# Nanobody substitutions against a SET domain methyltransferase

The target was a SET domain-containing protein-lysine N-methyltransferase from Ignavibacteriota, possibly a single domain of it.

Target sequence: MKSLDKGWEDKFVIKKSKIKGAGKGVFATKEIKKGEHIGYYTGKAIKAKQLDKEPYISSLFILQITKNHFIYGEGKESNFVSFINHSNKPNAELIVSTRWKTGRIAAIRKIKPGEEIFYNYSDGYWKALEKTPG

Starting nanobody binder, numbered sequentially: EVQLVESGGGLVQPGGSLRLSCAASGSISHIMVMAWYRQAPGKGRELVAGIIGQRYTDYADSVKGRFTISRDNAKNTLYLQMNSLRPEDTAVYYCAFYGLDRSKGEIGDYWGQGTLVTVSS

A model of the two together, with the target as the first chain:
């Protein structure tokens, strides 16, 4: 999975986020076109029951693919995509494939050099929560 | 079994304040979303405020600067401080959590039964 985004440093850099308290973020260093692939979220695959145990229970870097498939975005199997921060006014989106058990980030509009990359972490979660109670 | 219970709703005059609370019971952990929704009569449910990924705070544009979402770090308790209330804020307010039910080993969404807020002159 890591080799899928070889050479990402050509278009992106990790540095301090413009969001206070968010730590590091990912910034474009070149123009990114609408629809352009940014990267796959990589890491160790884990199941829901493992979230209840260390190191996962205290981690802020968990990507949900399905109800029982998550990607742990820390450590040696992780990549730059786990540093992409949340916004409710994003310039990128998470695209999930339950068949391939992947998550990737793609631009939803043109992104200029110097812009921080954001996606809405809660789009999948909010869709589940927006369902009308019975 | 995970249950959410809201409290703090009521009748208040325009310009007034209310503080809503949502207490979670049962074994829920790794809460990815803690949120307040509201539903006015004849309208759809809308997000009011949320704590996302345990660290990001989002607000609906209509409540920014007036409402503050917060949580008790030691407890699974969510709050909504509502200031400068307007008649348009009249709705049933629902608490929602998305997280791990430890007893089931499953991720799920949990909703309270709602608490009515009426803002009337």
């Amino acid at each position: 999975m890591k080799s899928l985004d070889k050479g990402w440093e050509d278009k992106f850099v990790i540095k301090k986020s413009k969001i206070k308290g968010a730590g590091k973020g990912v910034f474009a260093t070149k123009e990114i076109k609408k629809g352009e692939h940014i990267g796959y979220y990589t890491g160790k695959a884990i199941k829901a029951k493992q979230l209840d145990k260390e190191p996962y229970i205290s981690s802020l870097f968990i990507l949900q693919i399905t109800k029982n498939h998550f990607i742990y975005g820390e450590g040696k199997e992780s990549n730059f995509v786990s540093f992409i921060n949340h916004s409710n006014k994003p310039n990128a989106e998470l695209i999930v494939s339950t068949r391939w058990k992947t998550g990737r980030i793609a631009a939803i509009r043109k992104i200029k050099p110097g812009e921080e990359i954001f996606y809405n972490y809660s789009d999948g979660y909010w869709k589940a929560l927006e369902k009308t109670p019975g | 079994e995970v249950q959410l219970v809201e409290s703090g709703g009521g009748l208040v005059q325009p310009g007034g304040s209310l503080r809503l609370s949502c207490a979670a019971s049962g074994s829920i952990s790794h809460i990815m979303v803690m949120a307040w929704y509201r539903q006015a009569p004849g309208k759809g449910r809308e997000l009011v405020a949320g704590i996302i990924g345990q660290r990001y705070t989002d607000y609906a544009d209509s409540v920014k600067g007036r409402f503050t979402i917060s949580r008790d770090n030691a407890k699974n308790t969510l709050y909504l401080q509502m200031n400068s209330l307007r008649p348009e804020d009249t709705a049933v307010y629902y608490c929602a959590f998305y997280g791990l039910d430890r007893s089931k080993g499953e991720i799920g969404d949990y909703w309270g039964q709602g608490t009515l807020v009426t803002v009337s002159s």

All structures and changes in binding came from computation, and none was measured.

## M32F, Y98G and R102S

In the M32F/Y98G/R102S mutant, the binder's predicted hold on the target was weaker than the starting design's. M32 in CDR1 had touched target F70 and Y125. In CDR3, Y98 had hydrogen-bonded to target Q64 and lain against Y125 and L129, while R102 had formed a salt bridge with target D52. The mutant could not be placed reliably. Losing the ring and the charge may both have mattered, and the starting design was kept.

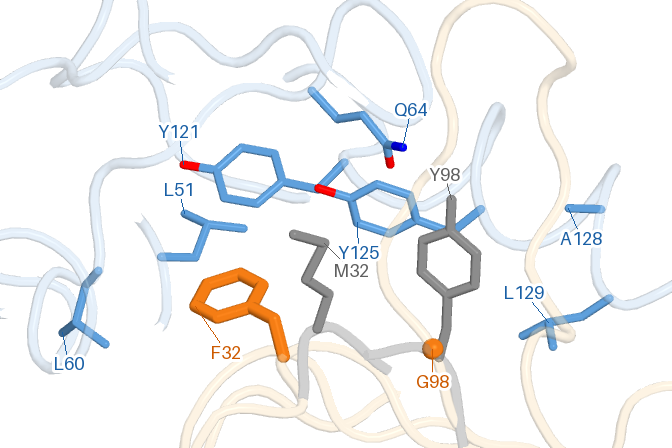
M32F and Y98G laid onto the earlier pose near target L51, Q64, Y125 and L129, with old side chains gray, new ones orange and target residues blue. Dashes in these pictures mark polar contacts in a single prediction; the text follows the consensus of the predictions, so the two can differ.

## R55Y

R55Y in CDR2 was predicted to make the binder bind worse. The arginine had rested against target L60, and the tyrosine mutant had no dependable pose. A rigid ring may have fitted there less well than a flexible chain.

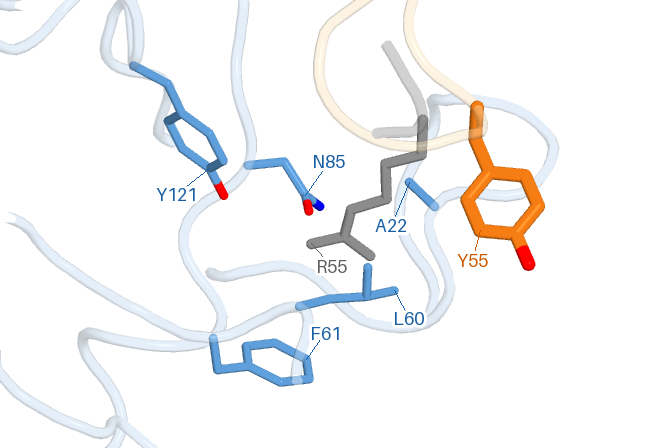
R55Y laid onto the earlier pose near target L60, F61 and Y121.

## Y59F, L100V and K104R

The predicted affinity conferred by Y59F, L100V and K104R trailed that of the best design so far. Binder Y59 in CDR2 and K104 in CDR3 had only grazed target N88 and K49, respectively, whereas L100 had sat against target L51 and D52. Shortening L100 was a plausible cause, though no clear binding mode emerged.

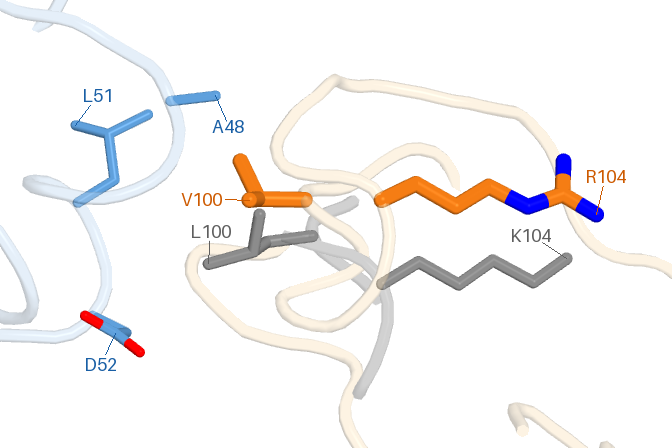
L100V and K104R near target A48, L51 and D52.

## D109G

The modelled affinity of the D109G mutant, set against the best design so far, came out ahead. This CDR3 aspartate had pressed against target L129, while glycine only brushed L129 and T132. Removing a charge beside a leucine may have helped the binder settle: its A96 reached L129, and framework Y37 traded contact with target W126 for a hydrogen bond to E130. Binder Y98 lost its bond to target Q64, and R55 left target L60. D109G was carried forward.

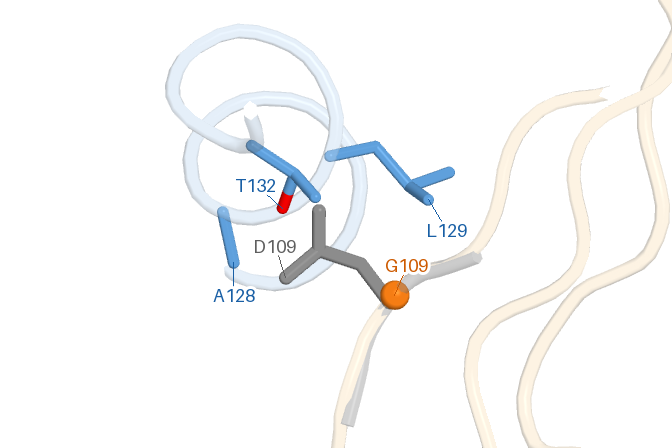
D109G beside target A128, L129 and T132.

## F97D

With F97D, the binder's computed hold was far weaker. F97 in CDR3 had scarcely met target L129, so lost contact did not explain the result, and the mutant's placement was uncertain. Aspartate may have disrupted the nanobody's own hydrophobic packing.

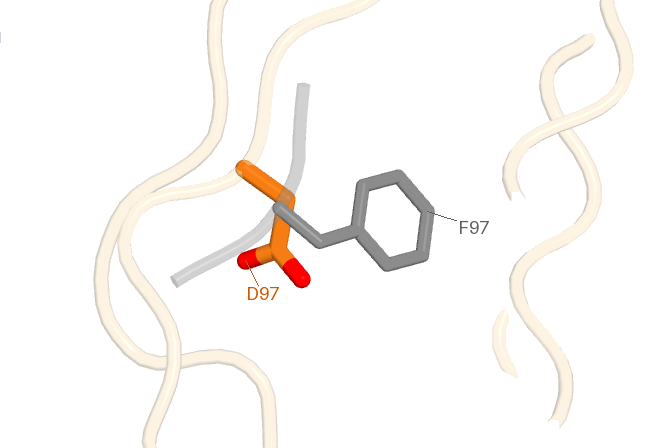
F97D, with no target residue close enough to be drawn.

## Y56D, D58W and L100F

Together, Y56D, D58W and L100F made predicted binding far worse. In CDR2, binder Y56 had hydrogen-bonded to target N85 and lain against H86 and Y121, and D58 had hydrogen-bonded to target H86. Binder L100 had touched target A48, L51 and D52. No trustworthy pose resulted, and any of the three substitutions could have been responsible.

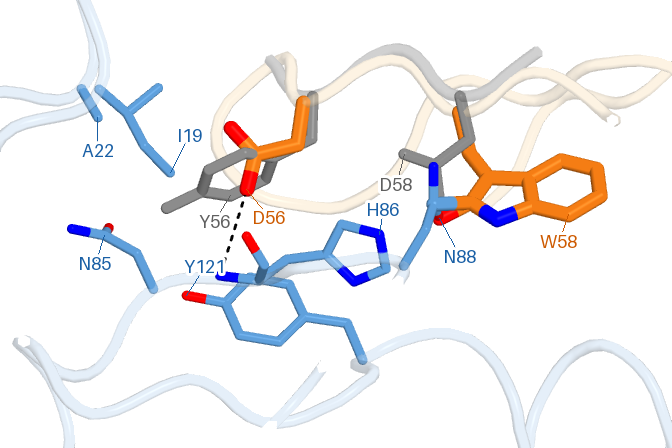
Y56D and D58W near target N85, H86, N88 and Y121.

## R102K

The expected affinity conferred by R102K roughly equalled that of the best design so far. Lysine still touched target D52 but lost the salt bridge, while binder R55 regained target L60. The bridge therefore seemed dispensable here. Arginine was retained.

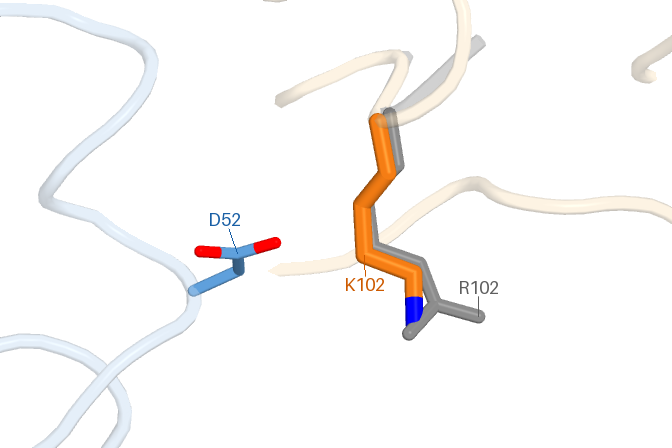
R102K beside target D52.

## V33M and Y56K

The V33M/Y56K mutant came out far behind in predicted affinity. V33 in CDR1 had nestled against target Y125 and W126, where methionine may have been too long. Lysine also removed the binder's Y56 ring from beside target H86 and Y121. The mutant had no reliable pose to distinguish these explanations.

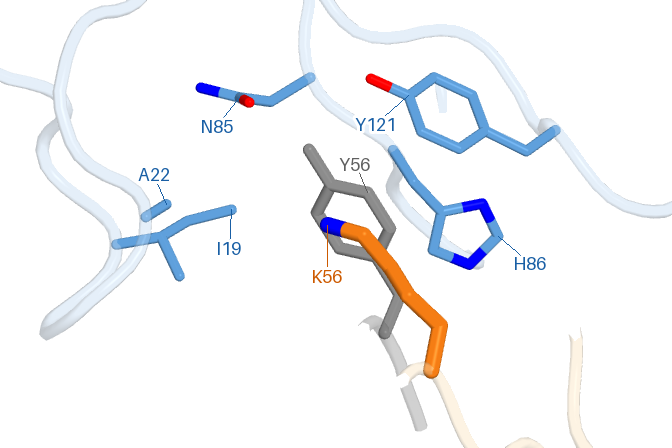
Y56K near target N85, H86 and Y121.

## Y56T, L100W and R102K

In the Y56T/L100W/R102K mutant, the predicted hold was far weaker. Binder T56 kept target H86 but lost N85 and Y121, and K102 hardly reached target D52. Binder W100 added contact with target K49 and a hydrogen bond to D52, and D58 bonded to target N88, but these gains did not compensate. Since R102K alone had been about neutral, suspicion fell on the other two substitutions.

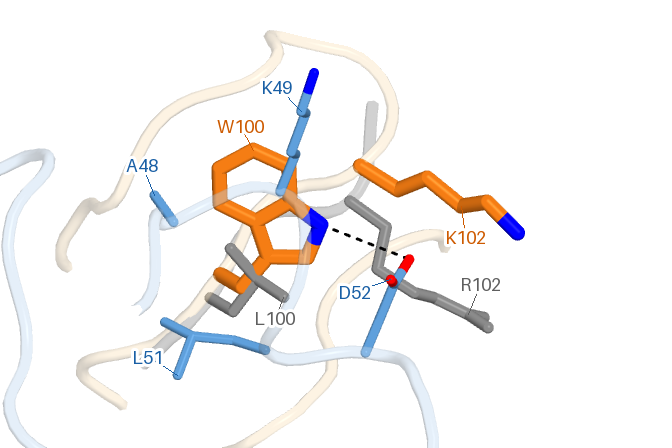
L100W and R102K near target A48, K49, L51 and D52.

## Y56D and L100W

Y56D with L100W was predicted to make the binder bind far worse, and its position on the target was unresolved. The pair put an acid where tyrosine had met target N85, H86 and Y121, and a bulky ring beside target L51 and D52. Every mutant replacing binder Y56 had fared badly, suggesting that the tyrosine mattered, although it was never changed alone.

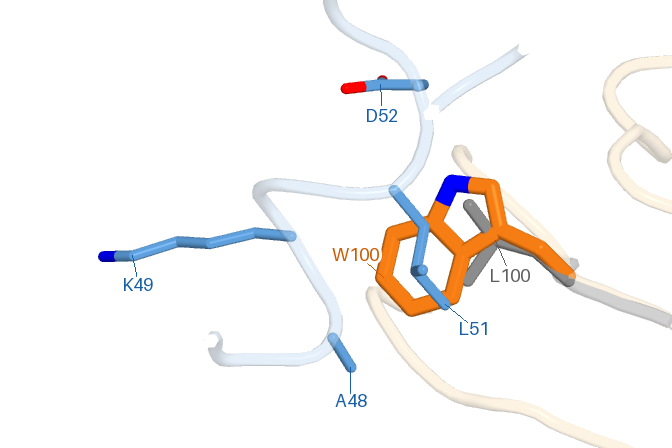
L100W near target A48, K49, L51 and D52.

## Y98Q

The computed affinity conferred by Y98Q fell far below that of the best design so far. The CDR3 tyrosine had spanned target Y125, A128 and L129, whereas glutamine reached only Y125. Binder Y37 also lost its bond to target E130. New contacts elsewhere, including a hydrogen bond from binder S29 to target D52, did not offset this. The largely nonpolar patch apparently needed a broad ring, consistent with the earlier mutant containing Y98G.

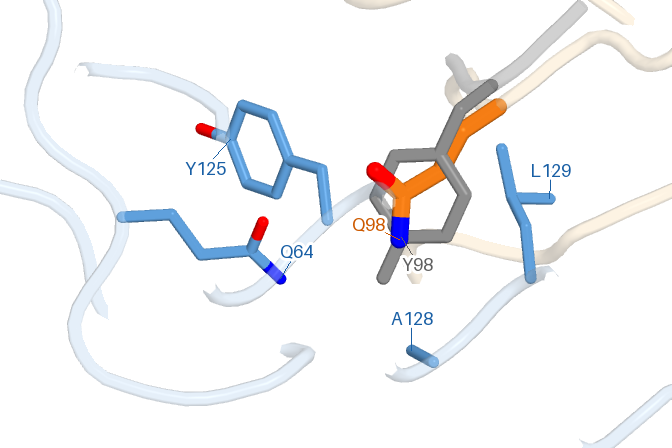
Y98Q near target Q64, Y125, A128 and L129.

## M32F and I107V

The predicted affinity of the M32F/I107V mutant came out far ahead of the best design so far. Binder F32 kept methionine's contacts with target F70 and Y125 and added L51 and I62, plausibly filling this hydrophobic patch more completely. V107 in CDR3 kept target F70 and added K67. Binder S29 bonded to target D52, and Y98 recovered its bond to target Q64.

Neither substitution was tested alone, and both were carried forward. The earlier loss involving M32F may therefore have come from its companions.

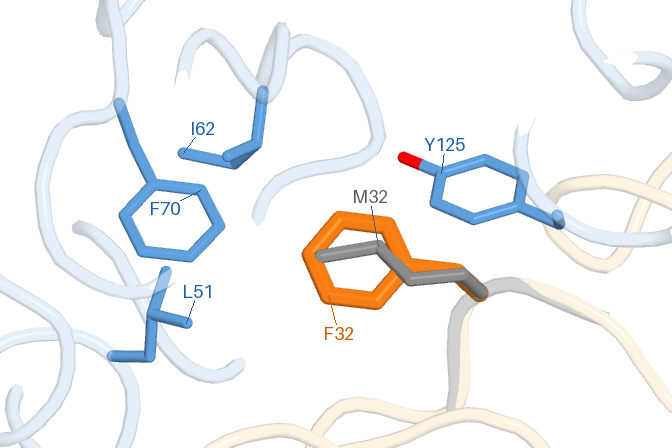
M32F among target L51, I62, F70 and Y125.

## I52V and G53L

With I52V and G53L in CDR2, the modelled hold was weaker. Binder V52 kept target S122 and W126 but lost Y121. G53 had only skimmed target L60, while leucine reached Y121 and Y125. The extra contact brought no net benefit, perhaps because the loop accommodated the bulk poorly in this design.

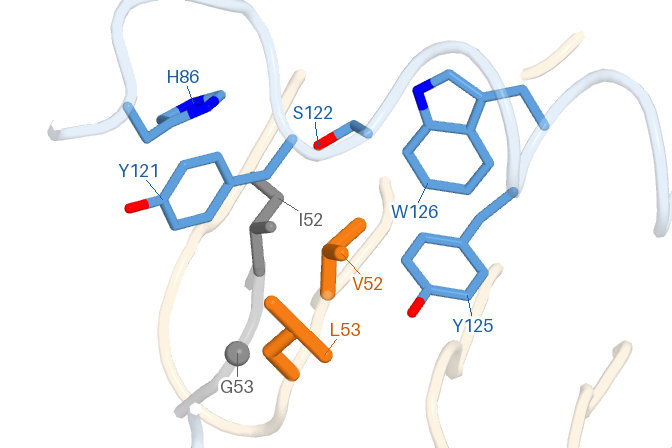
I52V and G53L near target Y121, S122, Y125 and W126.

## I52V

I52V alone made the binder bind little differently in the prediction. Valine retained target Y121, S122 and W126 and added H86, while binder K64 came near the like-charged target K89. The substitution was not adopted here, but its neutrality implicated G53L, or the pairing, in the preceding loss.

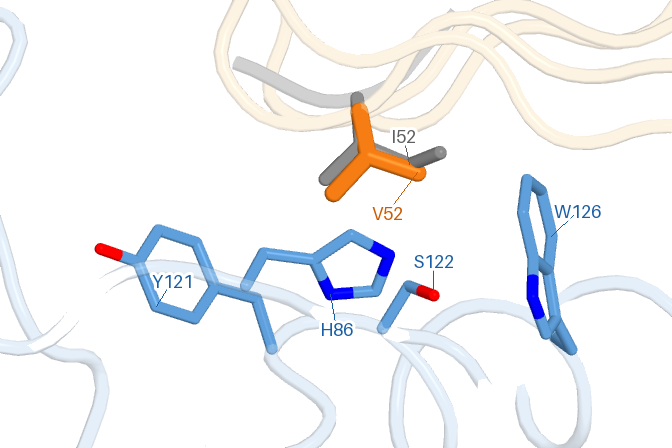
I52V near target H86, Y121, S122 and W126.

## H30R, I52V and G53L

The predicted affinity conferred by H30R, I52V and G53L exceeded that of the best design so far. H30 in CDR1 had hydrogen-bonded to the backbone of target Y56 and S59. Arginine extended this to the backbone of L51 and I57, and exchanged contact with I62 for D52. Binder V52 shifted from target Y121 to Y125, and L53 touched target L60, Y121 and Y125. Binder F32 lost target F70, and binder Y56 lost target N85.

Because the CDR2 pair had fared worse without it, H30R made the difference in this combination, probably by offering long reach and several donors to backbone carbonyls. All three were carried forward.

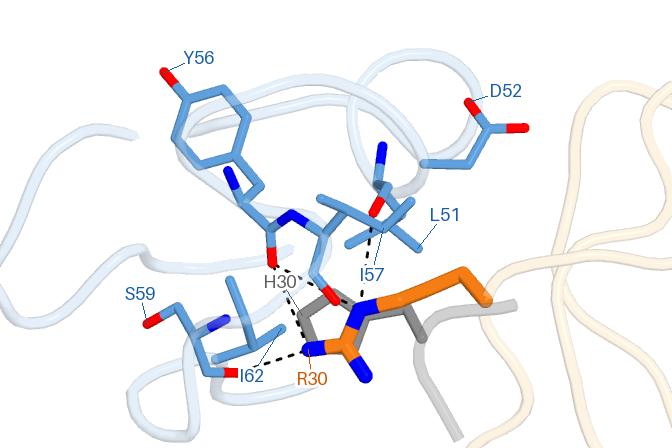
H30R near target L51, D52, Y56, I57 and S59.

## R55G

The R55G mutant came out behind in expected affinity. Arginine had leaned on target L60, whereas glycine made no lasting contact. Binder Q54 gained a bond to the backbone of target L60, but S29 and R30 lost packing against target D52. As with R55Y, the result suggested that a long, flexible side chain suited this position, and R55 stayed.

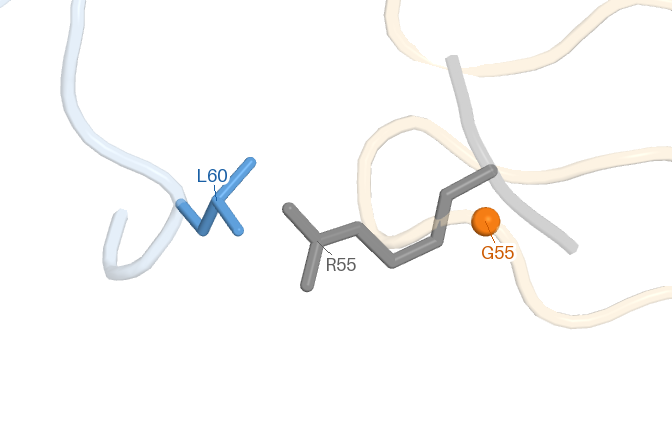
R55G beside target L60.

## The resulting design

The best design overall carried H30R, M32F, I52V, G53L, I107V and D109G. It was predicted to bind far better than the starting design, with a confidently modelled interface.

Final sequence: EVQLVESGGGLVQPGGSLRLSCAASGSISRIFVMAWYRQAPGKGRELVAGIVLQRYTDYADSVKGRFTISRDNAKNTLYLQMNSLRPEDTAVYYCAFYGLDRSKGEVGGYWGQGTLVTVSS

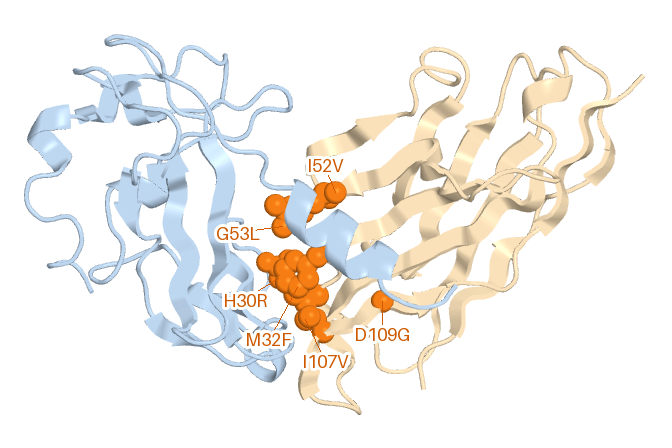
The final complex, with the target pale blue, the binder pale orange and side chains that differ from the start as orange spheres.

## What this target wants from a binder

The predictions favored nonpolar coverage of target Y125, W126 and L129, supplied chiefly by binder V33, V52, L53 and Y98, with help from framework Y37, L47 and W111. The aromatic ring at 98 had the clearest support, and glycine was preferred to aspartate at 109. Binder F32, against target L51, I62 and Y125, was favored together with V107, against target K67 and F70.

Around the target's loop from D52 to L60, the predictions favored binder R30 for backbone hydrogen bonds and R55 beside L60. Leucine at binder position 53 was favored only in the combination containing R30. Position 52 tolerated isoleucine or valine, and 102 arginine or lysine.

The predictions argued against aspartate at binder position 97, glutamine at 98, and tyrosine or glycine at 55. They also favored keeping binder Y56 against target H86 and Y121, and L100 near target A48 and D52, though that evidence came only from combined substitutions.